# Designing a minibinder for a DjlA domain

The target was the co-chaperone DjlA N-terminal domain-containing protein from Arenicella.

Target sequence: MLCSDNAPIYAFMKPTIPPKAALLLATITITAIDGELDAHEMAIINRLDGFKTTDDWNTAIAVWNDTPLEDCIPLVAASLDEKQQRIAMANMFDIAMADGYLDEAENLLLRAYANTFEVSEADIEKIVDVITIKNDRSKF

Starting binder: MTEEERREFLERFGTPEGTILSMRAYLAAVATGTDPDEEAAVAAAERVMDEEGITDPDDRELFVRFLIHRLRFRTGLAAIRALAFGVPPPAQ

This is the structural model for those sequences.
């Protein structure tokens, strides 16, 4: 008699999660450390549309609910490939910079993600430059 | 919080809107100090639910139980700082 019929399912709860759930989890963590939510941050979260009622949303929320933020960071890194990590990094910066500046807690979290993803400072500068340009409404 | 209660919570609050409510309650609870207790969690959850018009007793009880559970997994800024500077926690 092999293992119980359902034991392998629970025994195989993996240390990674689906990439879309990992992207959503990353956006949850940067939003939560801010301490305030606004319409711009919700608009950016909704830009990842198609996830509002999916298993990926449920997975991300379940992980957030049971996992300290410092353990979410390596989980996200393990669940995304290099290109997906760059996408997550850019989206987290876009969310954090929605009100025009980074506070200390947001900056620290973004540095933790960047170091864990091994994203260079030069690449971070490129991301910040593009976000600053696209958010500048002063010329209109 | 039981596995069935977790599943029910996710069914009722596992949406972007429910996530925002959960995060507001969590942040309100931790704002009272570095080590909030169950009383602080209940007060924070009730404040958020009152503001959002959540009146169903079963929903309110489930939300409170969730917040007490979530506070077991508080974030330590020292641990995030270690990741930012390349000194990760010991192996999991």

Every structure and binding effect you will meet here was predicted by computation, and none was measured.

## Around target D66 and the flanking helices

Let's begin with trial 1. Applied to the starting binder, R6->E and H69->R strongly disfavored predicted binding. The binder's R6, in helix 1, had formed a salt bridge with target D66, and its H69, in helix 4, had hydrogen-bonded to the same aspartate. Afterward, the complex could not be modelled with confidence. Glutamate may have repelled D66, but the two mutations came together, so we could blame neither alone.

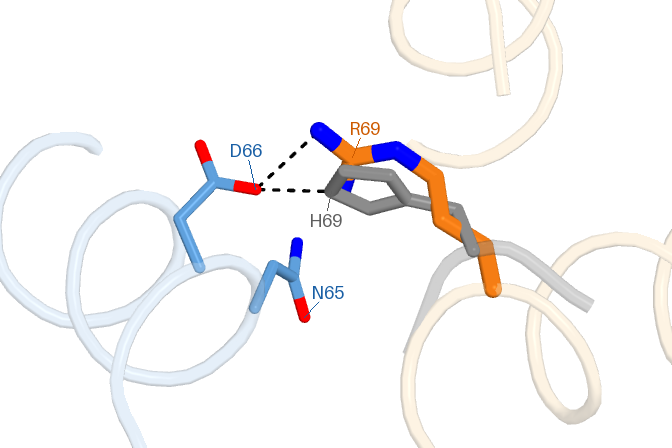
H69->R near target N65 and D66, with the old side chain gray, the new one orange and target residues blue, as in all close-ups. Each close-up shows one of several predicted models, with close polar atoms joined by dashes; only those that persist from model to model count as bonds in the text.

For trial 2, M23->V with L83->I, the verdict on predicted affinity was up, by a wide margin. In binder helix 2, valine kept methionine's contacts with target T31 and A32 but gave up I28. In helix 5, isoleucine retained leucine's contacts with target E70, I73 and A112, and its backbone hydrogen bond to N115. Elsewhere, binder G14 gained a backbone hydrogen bond to target N58, while binder T75 and L77 reached target E70 and A105. Perhaps these compact, branched side chains let the whole binder settle better. This became the current lead.

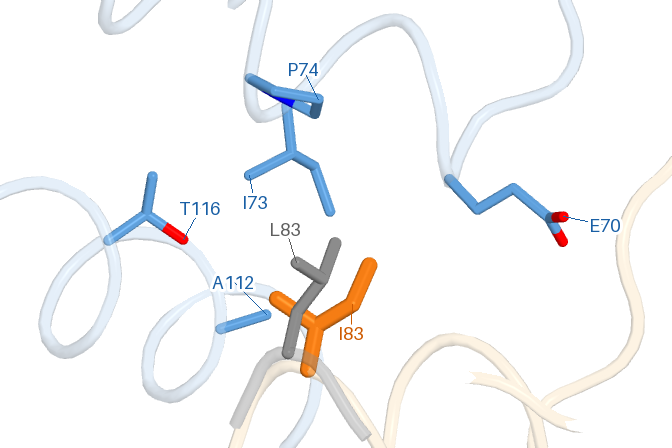
L83->I among target E70, I73, P74, A112 and T116.

In trial 3, under H69->Q and R81->E, the computed affinity moved upward. Glutamine's amide hydrogen-bonded to target N65, where histidine had bonded to D66. Position 81, in helix 5, touched target L108 both before and after its charge reversal. Binder F9, L10 and Y26 also gained contacts with target I61, N58 and A32, respectively, although binder R70 lost N65. Pairing two amides plausibly helped, and both mutations were carried forward.

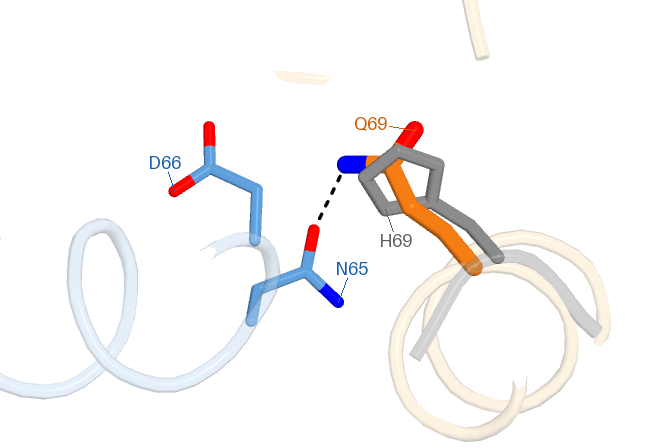
H69->Q beside target N65 and D66.

## The target surface from T31 to D66

Introducing G14->K and I20->L in trial 4 sharply lowered the predicted affinity. The binder's loop residue G14 had only grazed target T54, W57, N58 and I61, while its I20, in helix 2, had rested against L37 and M42. The variant had no reliable placement. Leucine is a conservative replacement, so we might suspect that lysine crowded the loop or denied it a shape open to glycine.

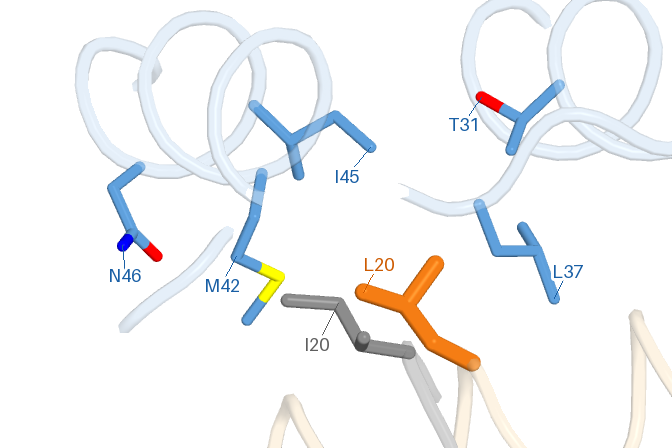
I20->L near target T31, L37, M42, I45 and N46.

With R6->E and F66->I in trial 5, the binder was expected to bind much less readily. Its R6 had engaged target A62 and D66, and its F66, in helix 4, had lain against I61, W64 and N65. No trustworthy complex emerged. Notice that R6->E appeared again, which made charge repulsion a reasonable suspect, though isoleucine also covers less surface than an aromatic ring.

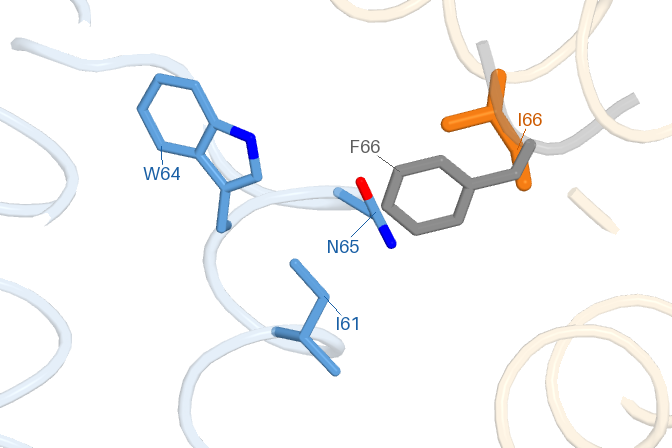
F66->I beside target I61, W64 and N65.

## The target loops and their neighboring helices

V23->D and F73->N, applied in trial 6, yielded a far looser binder in the predictions. Binder V23 had nestled against target T31, A32 and L37, and binder F73, in helix 4, against D66 and P68. The new binding arrangement was uncertain. Burying aspartate among largely nonpolar neighbors would be costly, and asparagine offers little of the flat surface that suits proline.

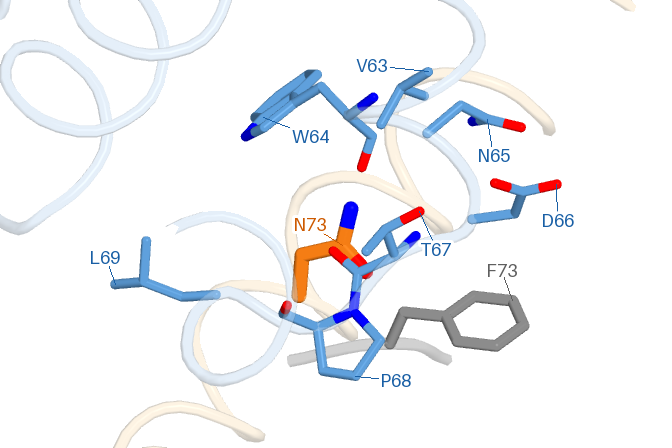
F73->N, with the variant laid onto the earlier design's pose, beside target V63 through L69.

Applied to the current lead in trial 7, Q69->M and T75->V heavily disfavored modelled binding. Binder Q69 had hydrogen-bonded to target N65. Binder T75, in a loop, had touched target L69 and E70 and bonded to the L69 backbone. The variant could not be placed confidently. Valine resembles threonine but lacks its hydroxyl, and methionine lacks glutamine's amide, so lost hydrogen bonds were a plausible cause.

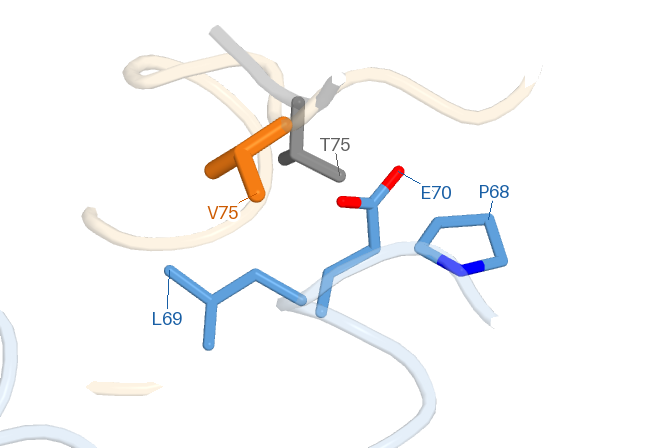
T75->V beside target P68, L69 and E70.

For trial 8, R24->L with I83->H, the call on predicted affinity was steeply down. Binder R24, in helix 2, had leaned on target L37, while binder I83 had sat among E70, I73 and A112. No dependable pose remained. Leucine and isoleucine had both been accommodated at 83, so a polar ring may have been a poor fit, although R24->L could also have contributed.

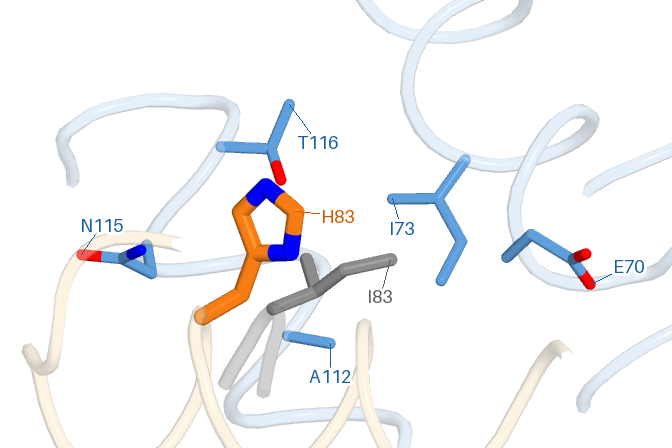
I83->H among target E70, I73, A112, N115 and T116.

Under G14->H and F73->H in trial 9, the computed affinity fell a long way. Binder G14 had skimmed the target helix around N58, and binder F73 had covered target D66 and P68. Again the model gave no convincing complex. Histidine added bulk at 14, as lysine had, and put a smaller, more polar ring at 73. Either might have been enough.

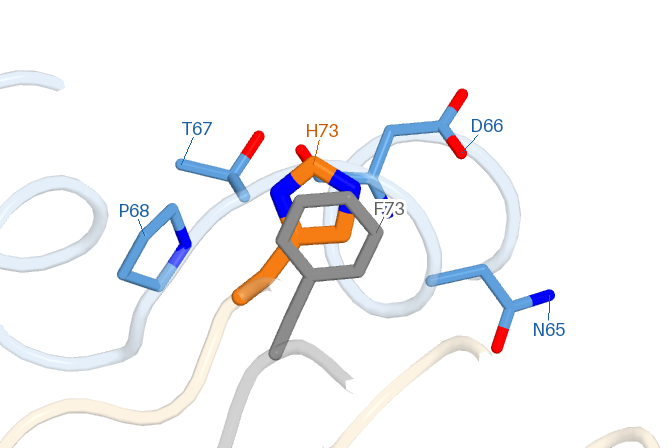
F73->H near target N65, D66, T67 and P68.

## Along target N58 to E70 and across to L108

Introducing F9->L and L10->N into helix 1 in trial 10 greatly reduced the predicted affinity. Binder F9 had touched target I61, whereas leucine merely brushed N65. At binder position 10, asparagine kept target N58 but lost A62. Contacts shifted elsewhere too: binder S22 and Q69 gained hydrogen bonds, while binder P16 traded target W57 for I45 and binder L27 lost A32 and D34. The new bonds apparently could not make up for thinner nonpolar packing.

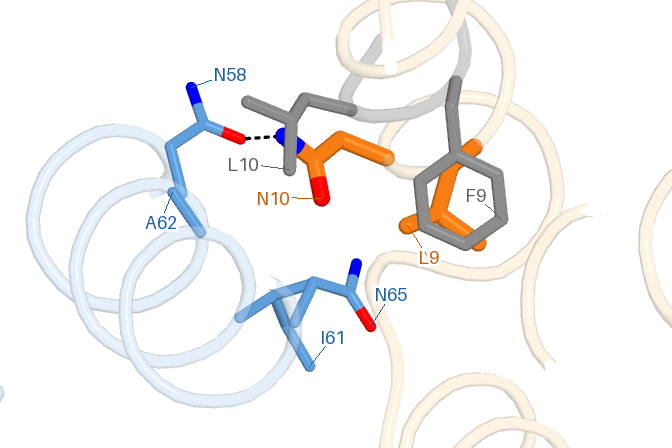
L10->N and F9->L beside target N58, I61, A62 and N65.

Carrying F73->S and T75->H in trial 11, the binder was predicted to bind far less readily. These residues had spanned target D66, P68, L69 and E70, and without them the pose was unresolved. Serine, like the earlier replacements at 73, offered less nonpolar surface. Histidine at 75 can form hydrogen bonds, but probably not with the geometry of threonine's short hydroxyl arm.

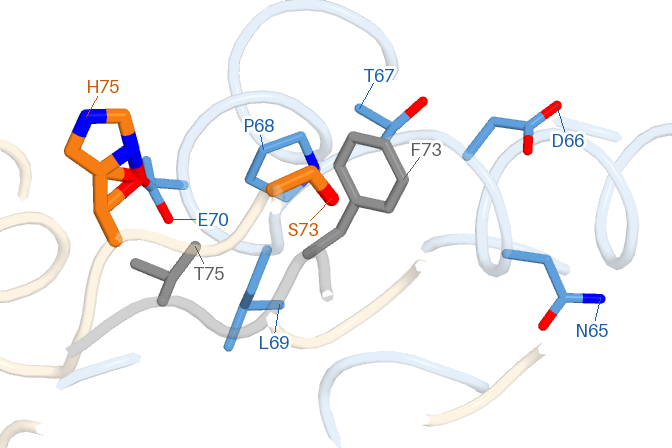
T75->H and F73->S along target N65 through E70.

F66->A and I80->S, made in trial 12, produced a much weaker binder by computation. Alanine at 66 only grazed target N65, giving up phenylalanine's contacts with I61 and W64. In helix 5, binder I80 had nestled among target L69, E70, L108 and L109, but serine made no consistent contact. Binder Q69 also switched from target N65 back to D66. Shrinking these side chains likely left hydrophobic patches uncovered.

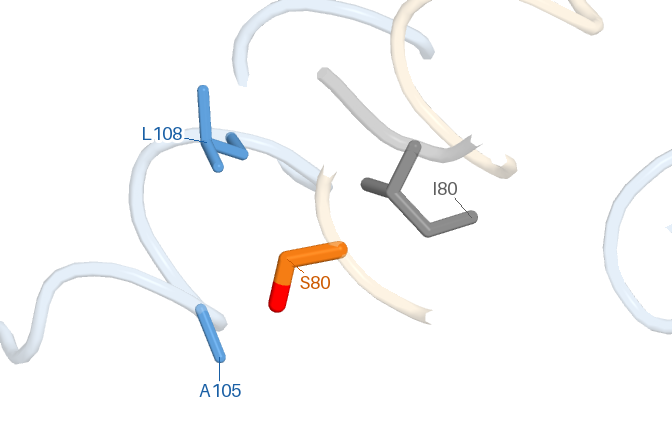
I80->S near target A105 and L108, with the old binder laid onto the new pose.

## Binder helices 2 and 5

Applied to the current lead in trial 13, P16->M and A79->T favored predicted binding. In binder helix 2, proline had touched only target W57; methionine kept that contact and reached I45, N46 and D49. In helix 5, threonine touched target E70, as alanine had. Binder L10 and G14 gained backbone hydrogen bonds with target N58, while binder I80 lost E70 and I83 lost I73. Methionine's long, flexible chain was the more visible explanation, though it was never tested alone. This design took over as the current lead.

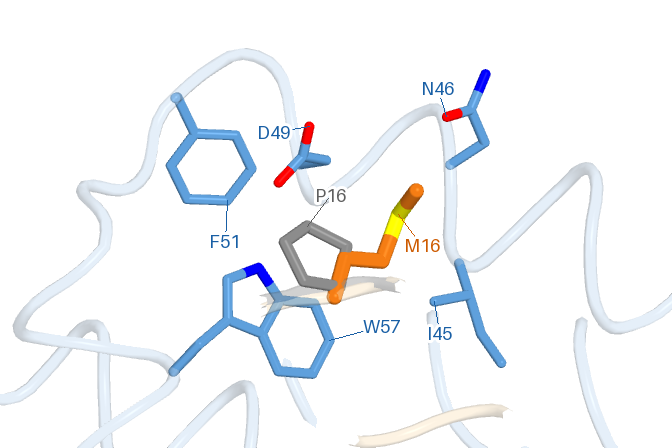
P16->M among target I45, N46, D49, F51 and W57.

For trial 14, V30->R with F85->W, the predicted affinity came back sharply down. Binder V30, in helix 2, had made no lasting target contact, and binder F85, in helix 5, had scarcely reached target L108 and R111. The variant had no credible pose, and those sparse contacts did not explain why.

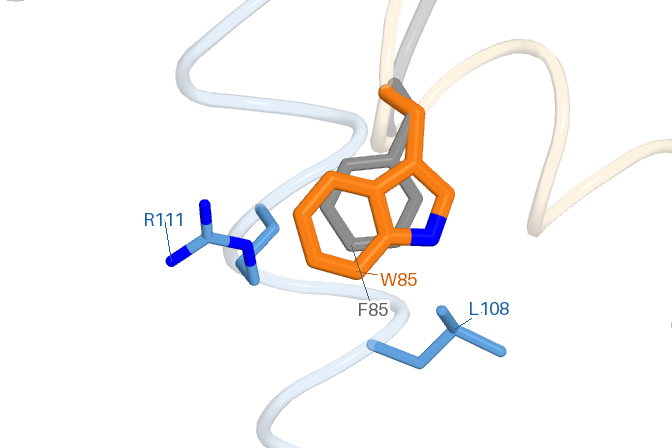
F85->W near target L108 and R111.

Under I20->Y and A84->Y in trial 15, the modelled affinity dropped steeply. Binder I20 had touched target L37, and binder A84, in helix 5, had sat against R111 and A112. No reliable complex was found. Tyrosine may have been too large for alanine's space. At 20, size alone could not be the whole story, since the earlier leucine variant had also fared poorly, albeit with a different partner mutation.

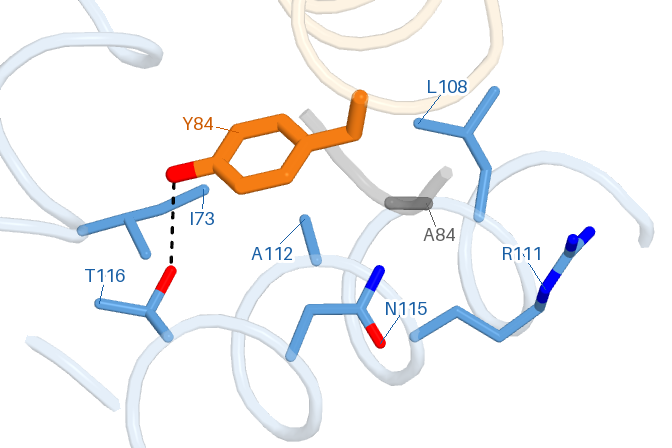
A84->Y near target I73, L108, R111, A112, N115 and T116.

Introducing F9->K and L27->Q in trial 16 markedly lowered the expected affinity. Binder F9 had rested on target I61, and binder L27, in helix 2, had covered A32 and the loop from D34 to E36. The variant's placement was uncertain. Lysine, like leucine before it, removed the ring at 9, and glutamine probably covered the target loop less well.

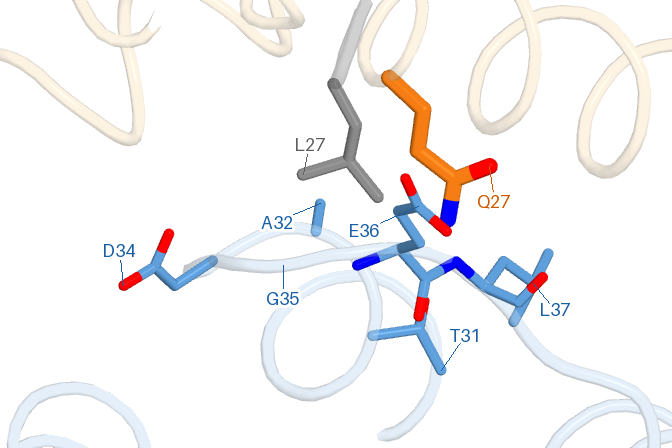
L27->Q, with the variant laid onto the earlier design's pose, near target T31, A32 and D34 through L37.

## The interface as a whole

The best design came from trial 13 and carried P16->M, M23->V, H69->Q, A79->T, R81->E and L83->I. Its predicted binding was far better than the start's, and its interface was modelled with confidence.

Final binder: MTEEERREFLERFGTMEGTILSVRAYLAAVATGTDPDEEAAVAAAERVMDEEGITDPDDRELFVRFLIQRLRFRTGLATIEAIAFGVPPPAQ

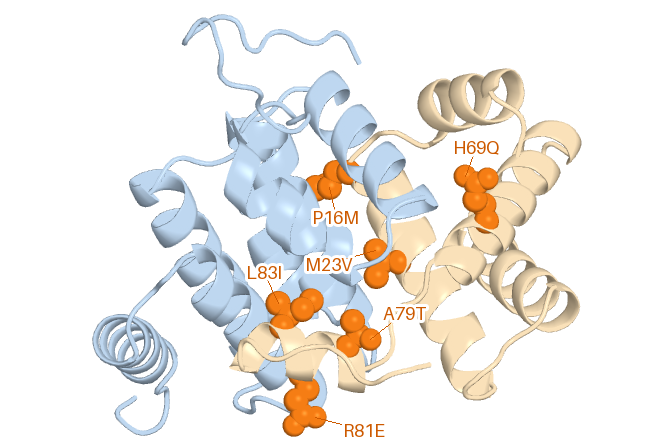
The whole final complex, with the target pale blue, the binder pale orange and side chains that differ from the start as orange spheres.

So what did this target want? Since mutations always came in pairs, each positional lesson is an inference. The predictions favored broad nonpolar coverage: binder F9, L10 and F66 along target N58 to N65, a long M16 reaching I45 and W57, and I20, V23 and L27 around A32 and L37. They also favored F73 against target P68, and I80, I83 and a small A84 against the helix bearing L108 and A112.

Among polar groups, they favored the binder's positive R6 at target D66, the Q69 amide at N65, and the T75 hydroxyl at the L69 backbone, with glycine kept at 14 beside N58. They argued against a negative charge facing D66, smaller or more polar replacements at the nonpolar anchors, and added bulk at binder positions 14 and 84.